A proline at the turn between two helices is the most distinctive residue of this site on a type II toxin-antitoxin system RelE/ParE family toxin from Gemmataceae. Leucines, alanines and acidic residues surround it, and the binder is an antibody Fv. Every structure and outcome described here is a computed prediction, and none has been measured.

Target sequence: MAPERTIHKSEVATADLTELADHFLERAGPAVALRFLDAAEHAFEQLVAMPRIGAVLGLDELPYEDIRRWQIDGFGRLMILYREVADGVEVIRVLHAARDIPAVLRTVPA

Starting design: VH: EVQLQESGPGLVKPGGSLSLSCAASGFTSDYYLMSWVRQTPERGLEWVAYILSGSPLLYAPSTVKGRFTVSRDNAKNTLYLQMNSLTSEDTAVYYCAAMIYRYGKGYSYWGQGTLVTVSS VL: DIQMTQSPASLSASVGDRVTITCRASENVYDFLAWYQQKPGKSPKLLVYNANSLAEGVPSRFSGSGSGTDFSLTISSLQPEDFATYYCQHLYGVDLTFGSGTKLEIK

In silico complex, binder last:
């Protein structure tokens, strides 16, 4: 196991988490929203421990060829898009699996 | 150990304003719900406002919406309650409280409470 | 808004008695219900979450039951330290409404 590795959340990924939490809070209340956030943090810990555990997304386009996906336990329609980096993992997006992933990735600032 | 500490008691005349703060420490999770809950002998416990960590959205009941504003300083881990246009019906003990998923789906952490008195 | 009707408002009982306090929601709150104990001059303390799960450190003489709209808190054998006011609270949706409270007094 590598020494202490870090979860890097992009600004867009942080906004994704906030928007999803607010959605759950509005629809089902704070208990469900907190369960989502806890499940997401657990998923991030899994990725730091095993950065290659998620399936490669399979896009042919640079810079997206190393992006992996991982689902959030208990919220199976939601997935984390991430990549391995030198000191841990970078969380790029957290979003619903039905979204057009290539289109969504192209909207992330360079 | 999680600790919540409200600002000290306040006395204000009707129509006046008062700001409360709640300093939080000891959380091991980045995500929790911080809330203001007030209490009188006549009405018991009433939720006043809450904000989820990481969210700009606040929630408050109609009885105080528009008069009370909640905000959070994440760097200081401090919750604020700005109360305006106060009336005698706002006299209560105000608690800061917090909920995290891990410790049950309820308010597991409470401050000691601070008395707000609205009286001429 | 979901209203919470808590009963009785007050109750007198003796050490060793079994008591039951009820809470009724005006709409289905599933199992999103908590119970709190509050002693005079102190902050509330969480006893039960998810309708029937005991919070950490709560004695096993306390139990919660129910789902949907009808809930109860039972203390199987009252101890001197159990004389307090008890509140239910639903946690379903954005309104986090408390019951009006039940004051449990020594007979």
């Amino acid at each position: 196991m590598a020494p202490e590795r870090t979860i890097h959340k992009s600004e867009v990924a942080t906004a994704d988490l906030t928007e999803l939490a607010d959605h759950f809070l509005e629809r089902a209340g704070p208990a469900v929203a907190l369960r989502f956030l806890d499940a997401a943090e657990h998923a991030f810990e899994q990725l730091v421990a095993m950065p290659r555990i998620g399936a490669v997304l399979g896009l042919d386009e640079l810079p997206y060829e190393d992006i992996r996906r991982w689902q959030i336990d208990g919220f199976g329609r939601l997935m984390i898009l991430y990549r391995e980096v030198a000191d841990g993992v970078e969380v790029i997006r957290v979003l619903h699996a039905a979204r057009d992933i290539p289109a969504v990735l192209r909207t992330v600032p360079a | 150990e999680v600790q919540l500490q409200e600002s000290g008691p306040g006395l204000v005349k009707p129509g006046g304003s008062l700001s409360l703060s709640c300093a939080a420490s000891g959380f091991t999770s980045d995500y929790y719900l911080m809330s203001w809950v007030r209490q009188t002998p006549e009405r018991g416990l009433e939720w006043v406002a809450y904000i989820l960590s990481g969210s700009p959205l606040l929630y408050a009941p109609s009885t105080v919406k528009g008069r009370f504003t909640v905000s959070r300083d994440n760097a200081k881990n401090t919750l604020y309650l700005q109360m305006n246009s106060l009336t005698s019906e706002d006299t209560a003990v105000y608690y800061c409280a917090a909920m995290i998923y891990r410790y049950g789906k309820g308010y597991s952490y409470w401050g000691q409470g601070t008395l707000v008195t609205v009286s001429s | 808004d979901i209203q919470m009707t808590q009963s009785p408002a007050s109750l007198s009982a003796s050490v060793g008695d079994r008591v039951t306090i009820t809470c009724r929601a005006s709409e289905n709150v599933y199992d999103f219900l908590a119970w709190y104990q509050q002693k005079p001059g102190k902050s509330p303390k969480l006893l039960v979450y998810n309708a029937n799960s005991l919070a950490e450190g709560v004695p096993s003489r306390f139990s919660g039951s129910g789902s949907g709209t009808d809930f109860s808190l039972t203390i199987s054998s009252l101890q001197p330290e159990d004389f307090a006011t008890y509140y239910c609270q639903h946690l379903y949706g954005v309104d986090l409404t408390f019951g009006s409270g039940t004051k449990l007094e020594i007979k």

Binder residues are labelled HC (heavy chain) or LC (light chain) and numbered sequentially along each chain; unlabelled residues belong to the target. Each variant is compared with its parent, the best design up to that point.

## Variant 1: HC Y101L and LC G93T

HC Tyr101, in CDR-H3, packs against Asp38, while LC Gly93, in CDR-L3, makes a backbone-to-backbone hydrogen bond with Ala28. Predicted binding by the HC Y101L/LC G93T variant falls far behind that of the parent. No reliable pose emerges. Threonine may restrict the backbone geometry needed to reach Ala28, but the two edits cannot be separated.

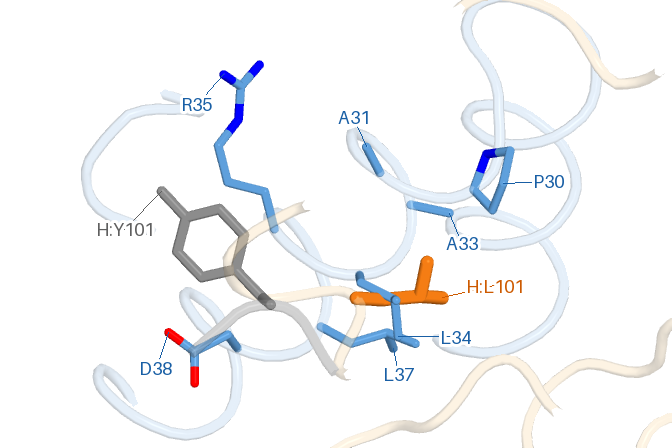
HC Y101L laid onto the parent's pose near Leu34, Arg35 and Asp38, with the old side chain gray, the new one orange and target residues blue. Throughout, dashed lines are the polar contacts of just the one model drawn; only those that persist from model to model count as bonds in the text.

## Variant 2: HC S29L and LC G93D

HC Ser29, in CDR-H1, has no consistent target contact, and LC Gly93 bonds to the Ala28 backbone. With HC S29L/LC G93D in place, the target is predicted to be engaged far worse than by the parent. The pose is again uncertain. Both variants that replace LC Gly93 fare badly, suggesting little tolerance for a side chain so near the target's turn, although neither isolates that position.

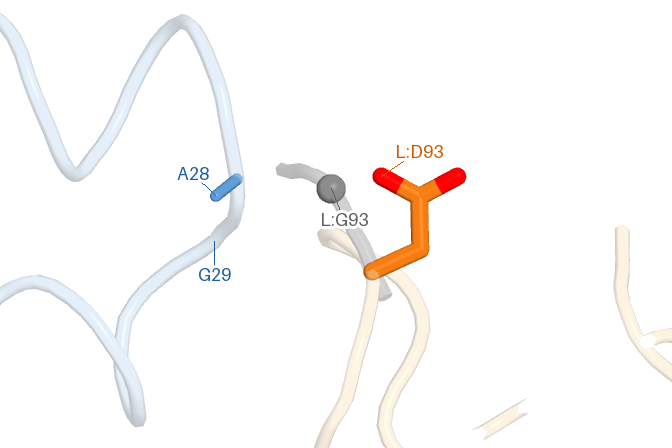
LC G93D beside Ala28 and Gly29.

## Variant 3: HC Y31F/L33N

In CDR-H1, HC Tyr31 packs against Leu37 and Glu41 and hydrogen-bonds to the latter, while HC Leu33 rests on Pro30. HC Y31F/L33N leaves the Fv a much weaker binder in the model, with no dependable pose. Phenylalanine lacks the hydrogen-bonding hydroxyl, and asparagine brings a polar amide to the nonpolar proline ring. Either could be responsible.

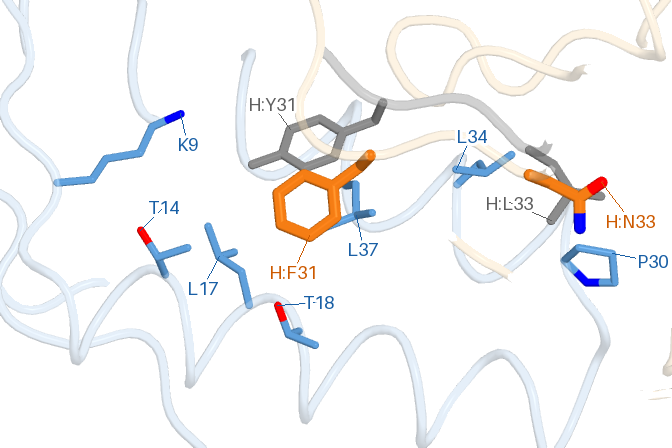
HC Y31F/L33N with Leu17, Pro30, Leu34 and Leu37.

## Variant 4: HC Y101M

Here methionine alone replaces HC Tyr101, the ring that lies against Asp38. Compared with the parent, HC Y101M shows essentially no change in predicted affinity. Methionine packs against the same residue, so this contact seems to need neither an aromatic ring nor a hydroxyl. The parent is retained.

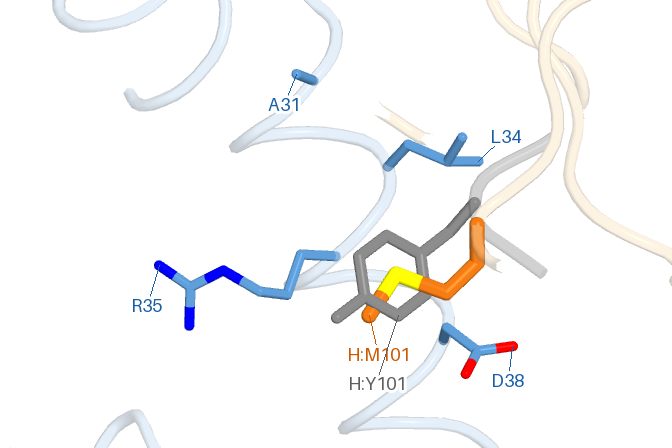
HC Y101M near Leu34, Arg35 and Asp38.

## Variant 5: HC Y101V

The same tyrosine against Asp38 now becomes a short, branched valine. Modelled binding by HC Y101V surpasses that of the parent, and this variant becomes the new parent. HC Val101 packs against Leu34 as well as Asp38. In CDR-H2, HC Leu52 gains contact with Ala21, and HC Tyr59 packs against and hydrogen-bonds to Glu26. A compact hydrophobic side chain probably fits beside Leu34 and lets the neighbouring loops settle against the helices.

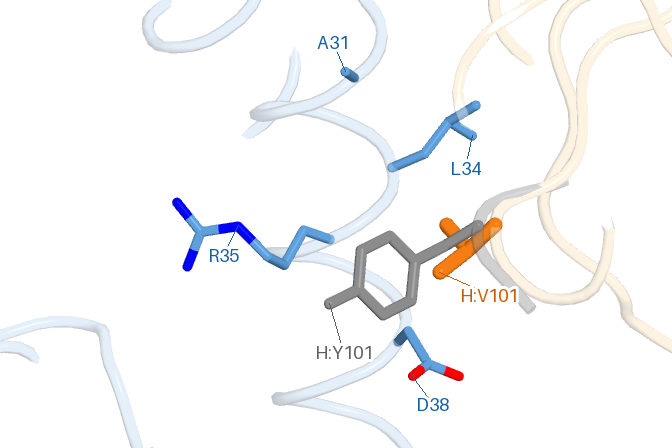
HC Y101V near Ala31, Leu34 and Asp38.

## Variant 6: HC I100M and LC F32W

HC Ile100 only grazes Leu34, whereas LC Phe32, in CDR-L1, covers Ala31 and Val32. With HC I100M/LC F32W, the target is expected to be engaged less well than by the parent. The methionine remains marginal, and the tryptophan extends to Arg35. However, HC Tyr50 moves from Leu25 to Pro30, and both the HC Leu52 contact with Ala21 and the HC Tyr59 bond to Glu26 disappear. The larger ring may win its local contact at the expense of CDR-H2, though the methionine could contribute.

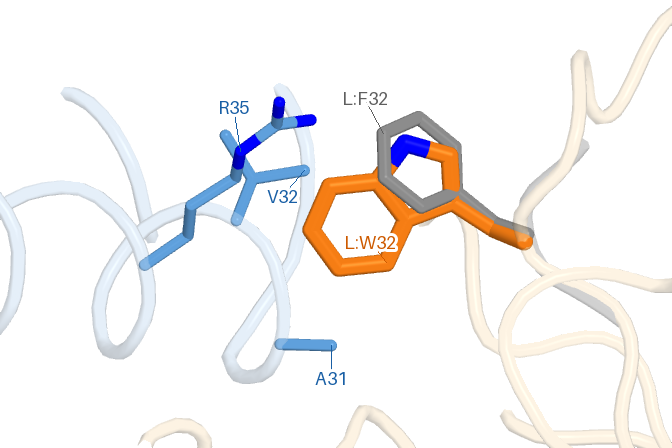
LC F32W near Ala31, Val32 and Arg35, with the parent laid onto the new pose.

## Variant 7: HC Y50F/L52V

In CDR-H2, HC Tyr50 packs against Leu25, and HC Leu52 spans Ala21, Leu34 and Leu37. HC Y50F/L52V makes for a weaker predicted binder. The phenylalanine keeps Leu25, but the valine trades its predecessor's partners for Leu25 alone. HC Arg102 and HC Tyr103 gain a salt bridge and a hydrogen bond, respectively, to Glu45, which evidently do not compensate. Valine is plausibly too short to bridge the helices, although the lost hydroxyl may also matter.

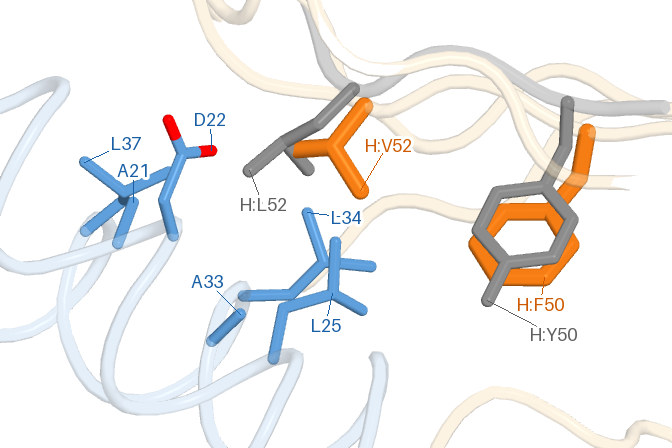
HC Y50F/L52V with Ala21, Leu25, Leu34 and Leu37.

## Variant 8: HC Y103G and LC F32D

HC Tyr103, in CDR-H3, makes no steady target contact, and LC Phe32 lies over Ala31 and Val32. Relative to the parent, HC Y103G/LC F32D shows a gain in computed affinity, and both edits are carried forward. The backbone of HC Gly103 hydrogen-bonds to Asp38, while LC Asp32 retains only Ala31. HC Leu33 gains Leu34, and LC Leu91 forms a backbone bond with Ala31. Some packing is lost, including HC Leu52 on Leu34 and CDR-L3 contacts with Glu26 and Ala28. Removing the rings may allow a closer backbone approach, but this variant cannot apportion the credit.

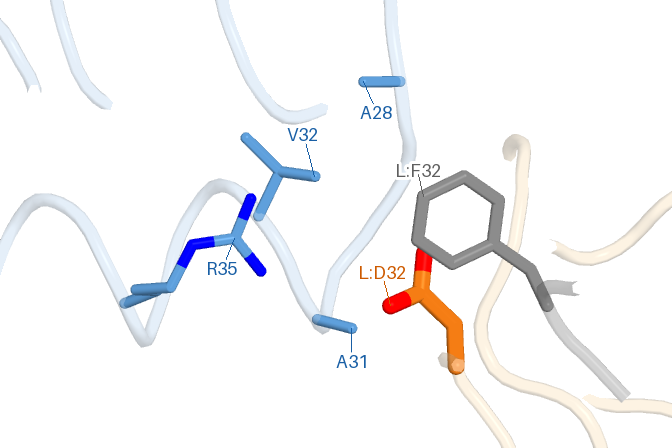
LC F32D near Ala31, Val32 and Arg35.

## Variant 9: LC Y92F

LC Tyr92, in CDR-L3, only brushes Ala28 and Gly29. Predicted binding by LC Y92F resembles that of the parent, which is kept. The phenylalanine packs against Ala28, and HC Tyr31 picks up Leu17. The hydroxyl appears dispensable, and the added contacts bring no evident benefit.

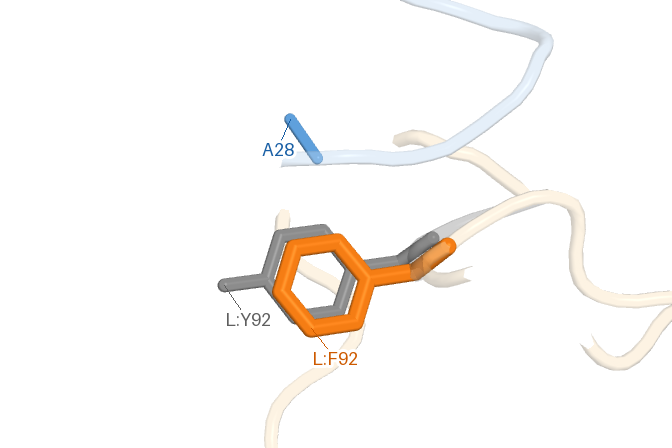
LC Y92F beside Ala28.

## Variant 10: HC L33Y

HC Leu33 sits against both Pro30 and Leu34 in the parent. With HC L33Y in place, modelled engagement of the target is far poorer. Tyrosine keeps both partners, and HC Tyr31 and LC Tyr92 gain packing on Glu41 and Ala28. Yet HC Leu52 loses Leu37, and the backbone bond from LC Leu91 to Ala31 breaks. The ring is probably too bulky for this central position and displaces its neighbours.

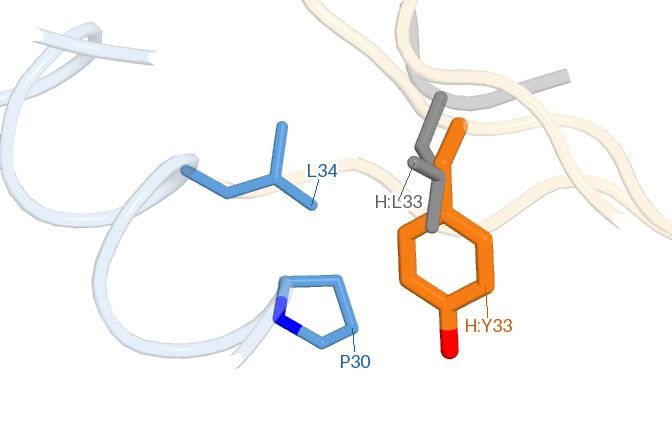
HC L33Y against Pro30 and Leu34.

## Variant 11: LC L96G

LC Leu96, in CDR-L3, also packs against Pro30. LC L96G leaves the Fv an about equally good binder by prediction, and the parent stands. Glycine makes no lasting contact, but HC Trp47 now meets Pro30 and LC Val94 meets Glu26. The tryptophan may compensate by keeping the proline covered.

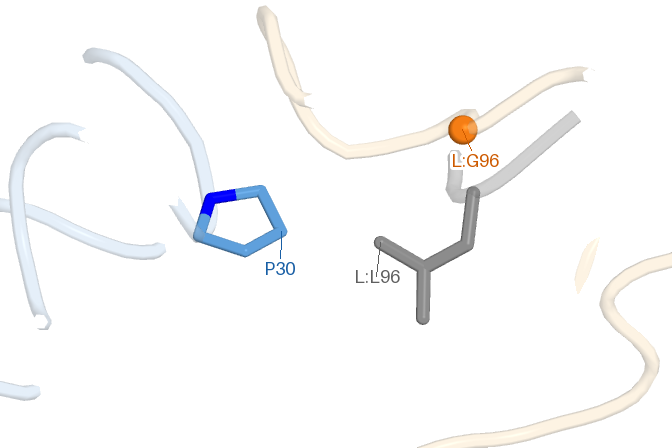
LC L96G beside Pro30.

## Variant 12: HC Y31S and LC L91S

HC Tyr31 packs against Leu37, while LC Leu91 packs against Pro30 and bonds to the Ala31 backbone. Compared with the parent, HC Y31S/LC L91S shows a large loss of predicted affinity. HC Ser31 still reaches Leu37, but LC Ser91 scarcely touches Ala31, giving up both the proline and the hydrogen bond. This points to the light-chain edit, since a leucine may hold its own backbone in position by packing, but the smaller HC side chain could share the cost.

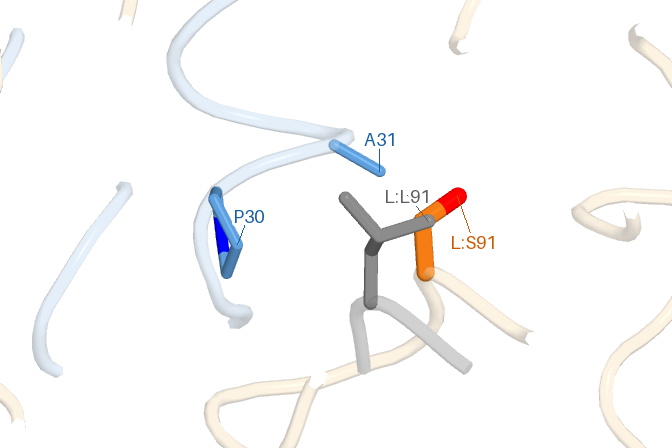
LC L91S near Pro30 and Ala31.

## Variant 13: HC G103Y

HC Gly103, whose backbone bonds to Asp38, reverts to tyrosine while LC Asp32 stays. Computed binding by HC G103Y trails that of the parent by a wide margin. The tyrosine finds no steady partner and the pose shifts. HC Leu33 and HC Met99 lose Leu34, and HC Val101 loses Asp38, despite new contacts by HC Tyr50, HC Leu52 and HC Lys105. Glycine therefore matters in its own right in this background, probably because it lets CDR-H3 present its backbone to Asp38.

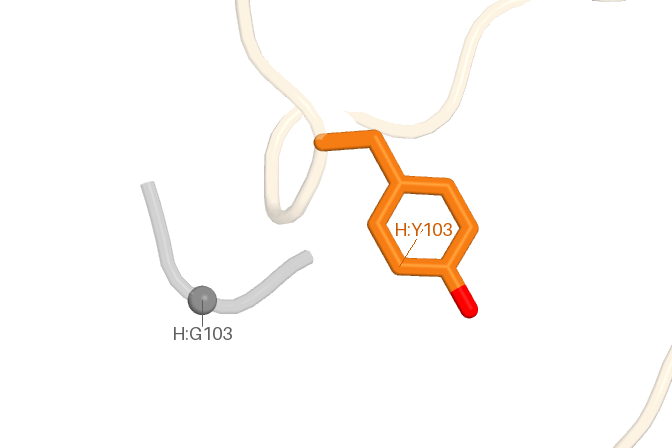
HC G103Y with the parent laid onto the new pose and no target residue near enough to be drawn.

## Variant 14: HC L57V

HC Leu57, in CDR-H2, lies against Asp22 and Glu26. With HC L57V, the target is predicted to be engaged about as well as by the parent, which is retained. Valine makes no steady contact and HC Tyr59 loses Leu25, while HC Pro56 moves against Asp22. The leucine's packing on these acidic residues seems to be minor or replaceable.

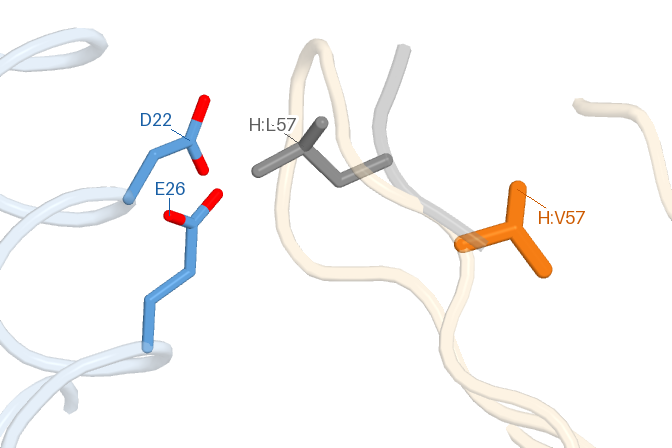
HC L57V near Asp22 and Glu26.

## Variant 15: HC L57F/R102N

HC Leu57 packs against Asp22 and Glu26, and HC Arg102 only skims Asp38. HC L57F/R102N leaves a far weaker binder in the prediction. Phenylalanine makes only glancing contact with Asp22 and Leu25, and asparagine with Asp38. The pose shifts: HC Tyr31 gains Asp38 and Glu41, but HC Leu33 and HC Met99 leave Leu34, and HC Ser55 loses its bond to Asp22. The ring may fit poorly, or the arginine's charge may have helped near this acidic surface; the contacts do not distinguish the two.

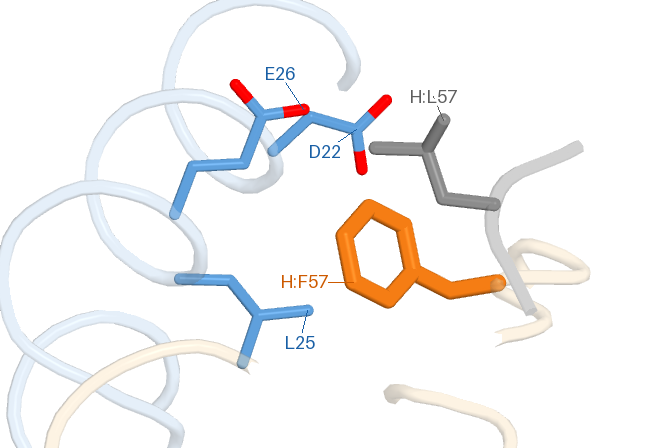
HC L57F near Asp22, Leu25 and Glu26.

## Variant 16: HC G54S/Y59F

HC Gly54 lightly touches Thr18, while HC Tyr59 packs against Leu25 and Glu26 and hydrogen-bonds to the latter. Against the parent, HC G54S/Y59F shows no appreciable change in expected affinity and is not adopted. Serine makes no steady contact, and phenylalanine preserves the packing without the hydrogen bond. The HC Ser55 bond to Asp22 also disappears, suggesting that these polar contacts contribute little, perhaps because water competes for them.

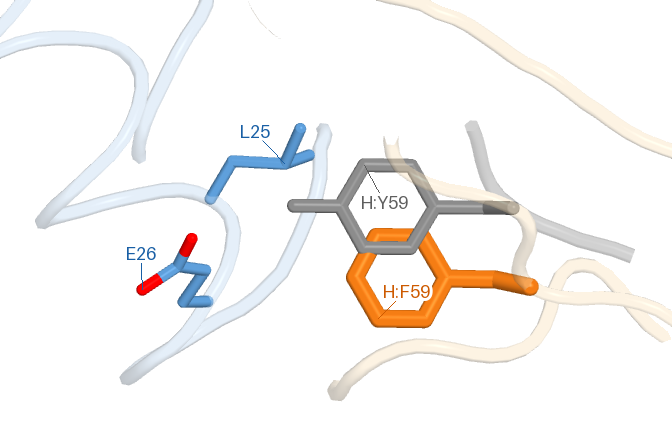
HC Y59F against Leu25 and Glu26.

## What the predictions favor

The best design overall is variant 8, which carries HC Y101V/Y103G and LC F32D. It is predicted to bind far better than the starting design, with a confidently modelled interface.

Final design: VH: EVQLQESGPGLVKPGGSLSLSCAASGFTSDYYLMSWVRQTPERGLEWVAYILSGSPLLYAPSTVKGRFTVSRDNAKNTLYLQMNSLTSEDTAVYYCAAMIVRGGKGYSYWGQGTLVTVSS VL: DIQMTQSPASLSASVGDRVTITCRASENVYDDLAWYQQKPGKSPKLLVYNANSLAEGVPSRFSGSGSGTDFSLTISSLQPEDFATYYCQHLYGVDLTFGSGTKLEIK

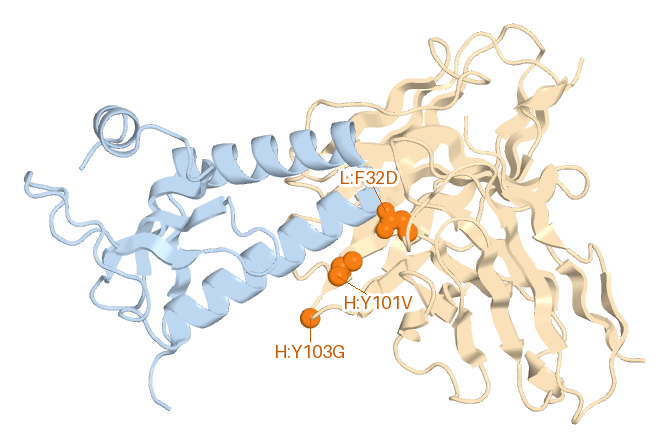
The whole final complex, with the target pale blue, the binder pale orange and side chains that differ from the start as orange spheres.

The predictions favor a closely fitted aliphatic core around Pro30, Leu34 and Leu37, supplied by HC Leu33, HC Leu52, HC Met99, HC Val101 and LC Leu91. HC Tyr31 adds cover for Leu37, and aromatic rings at HC 50 and 59 cover Leu25. Backbone hydrogen bonds secure this core: HC Gly103 and HC Gly104 to Asp38, LC Leu91 to Ala31, and LC Gly93 to Ala28. Aspartate suffices at LC 32, though its own contribution is unresolved. LC 92, LC 96 and HC 57 tolerate the smaller residues tried, and side-chain hydrogen bonds to Asp22 and Glu26 appear optional.

The clearest thing to avoid is a bulky ring at HC 33 or HC 103. Paired edits also argue, less firmly, against replacing LC Gly93, making HC 33 or LC 91 polar, shortening HC Leu52, and placing large rings at LC 32 or HC 57. Added contacts at the margins do not appear to repay any disturbance of the central packing and backbone bonds.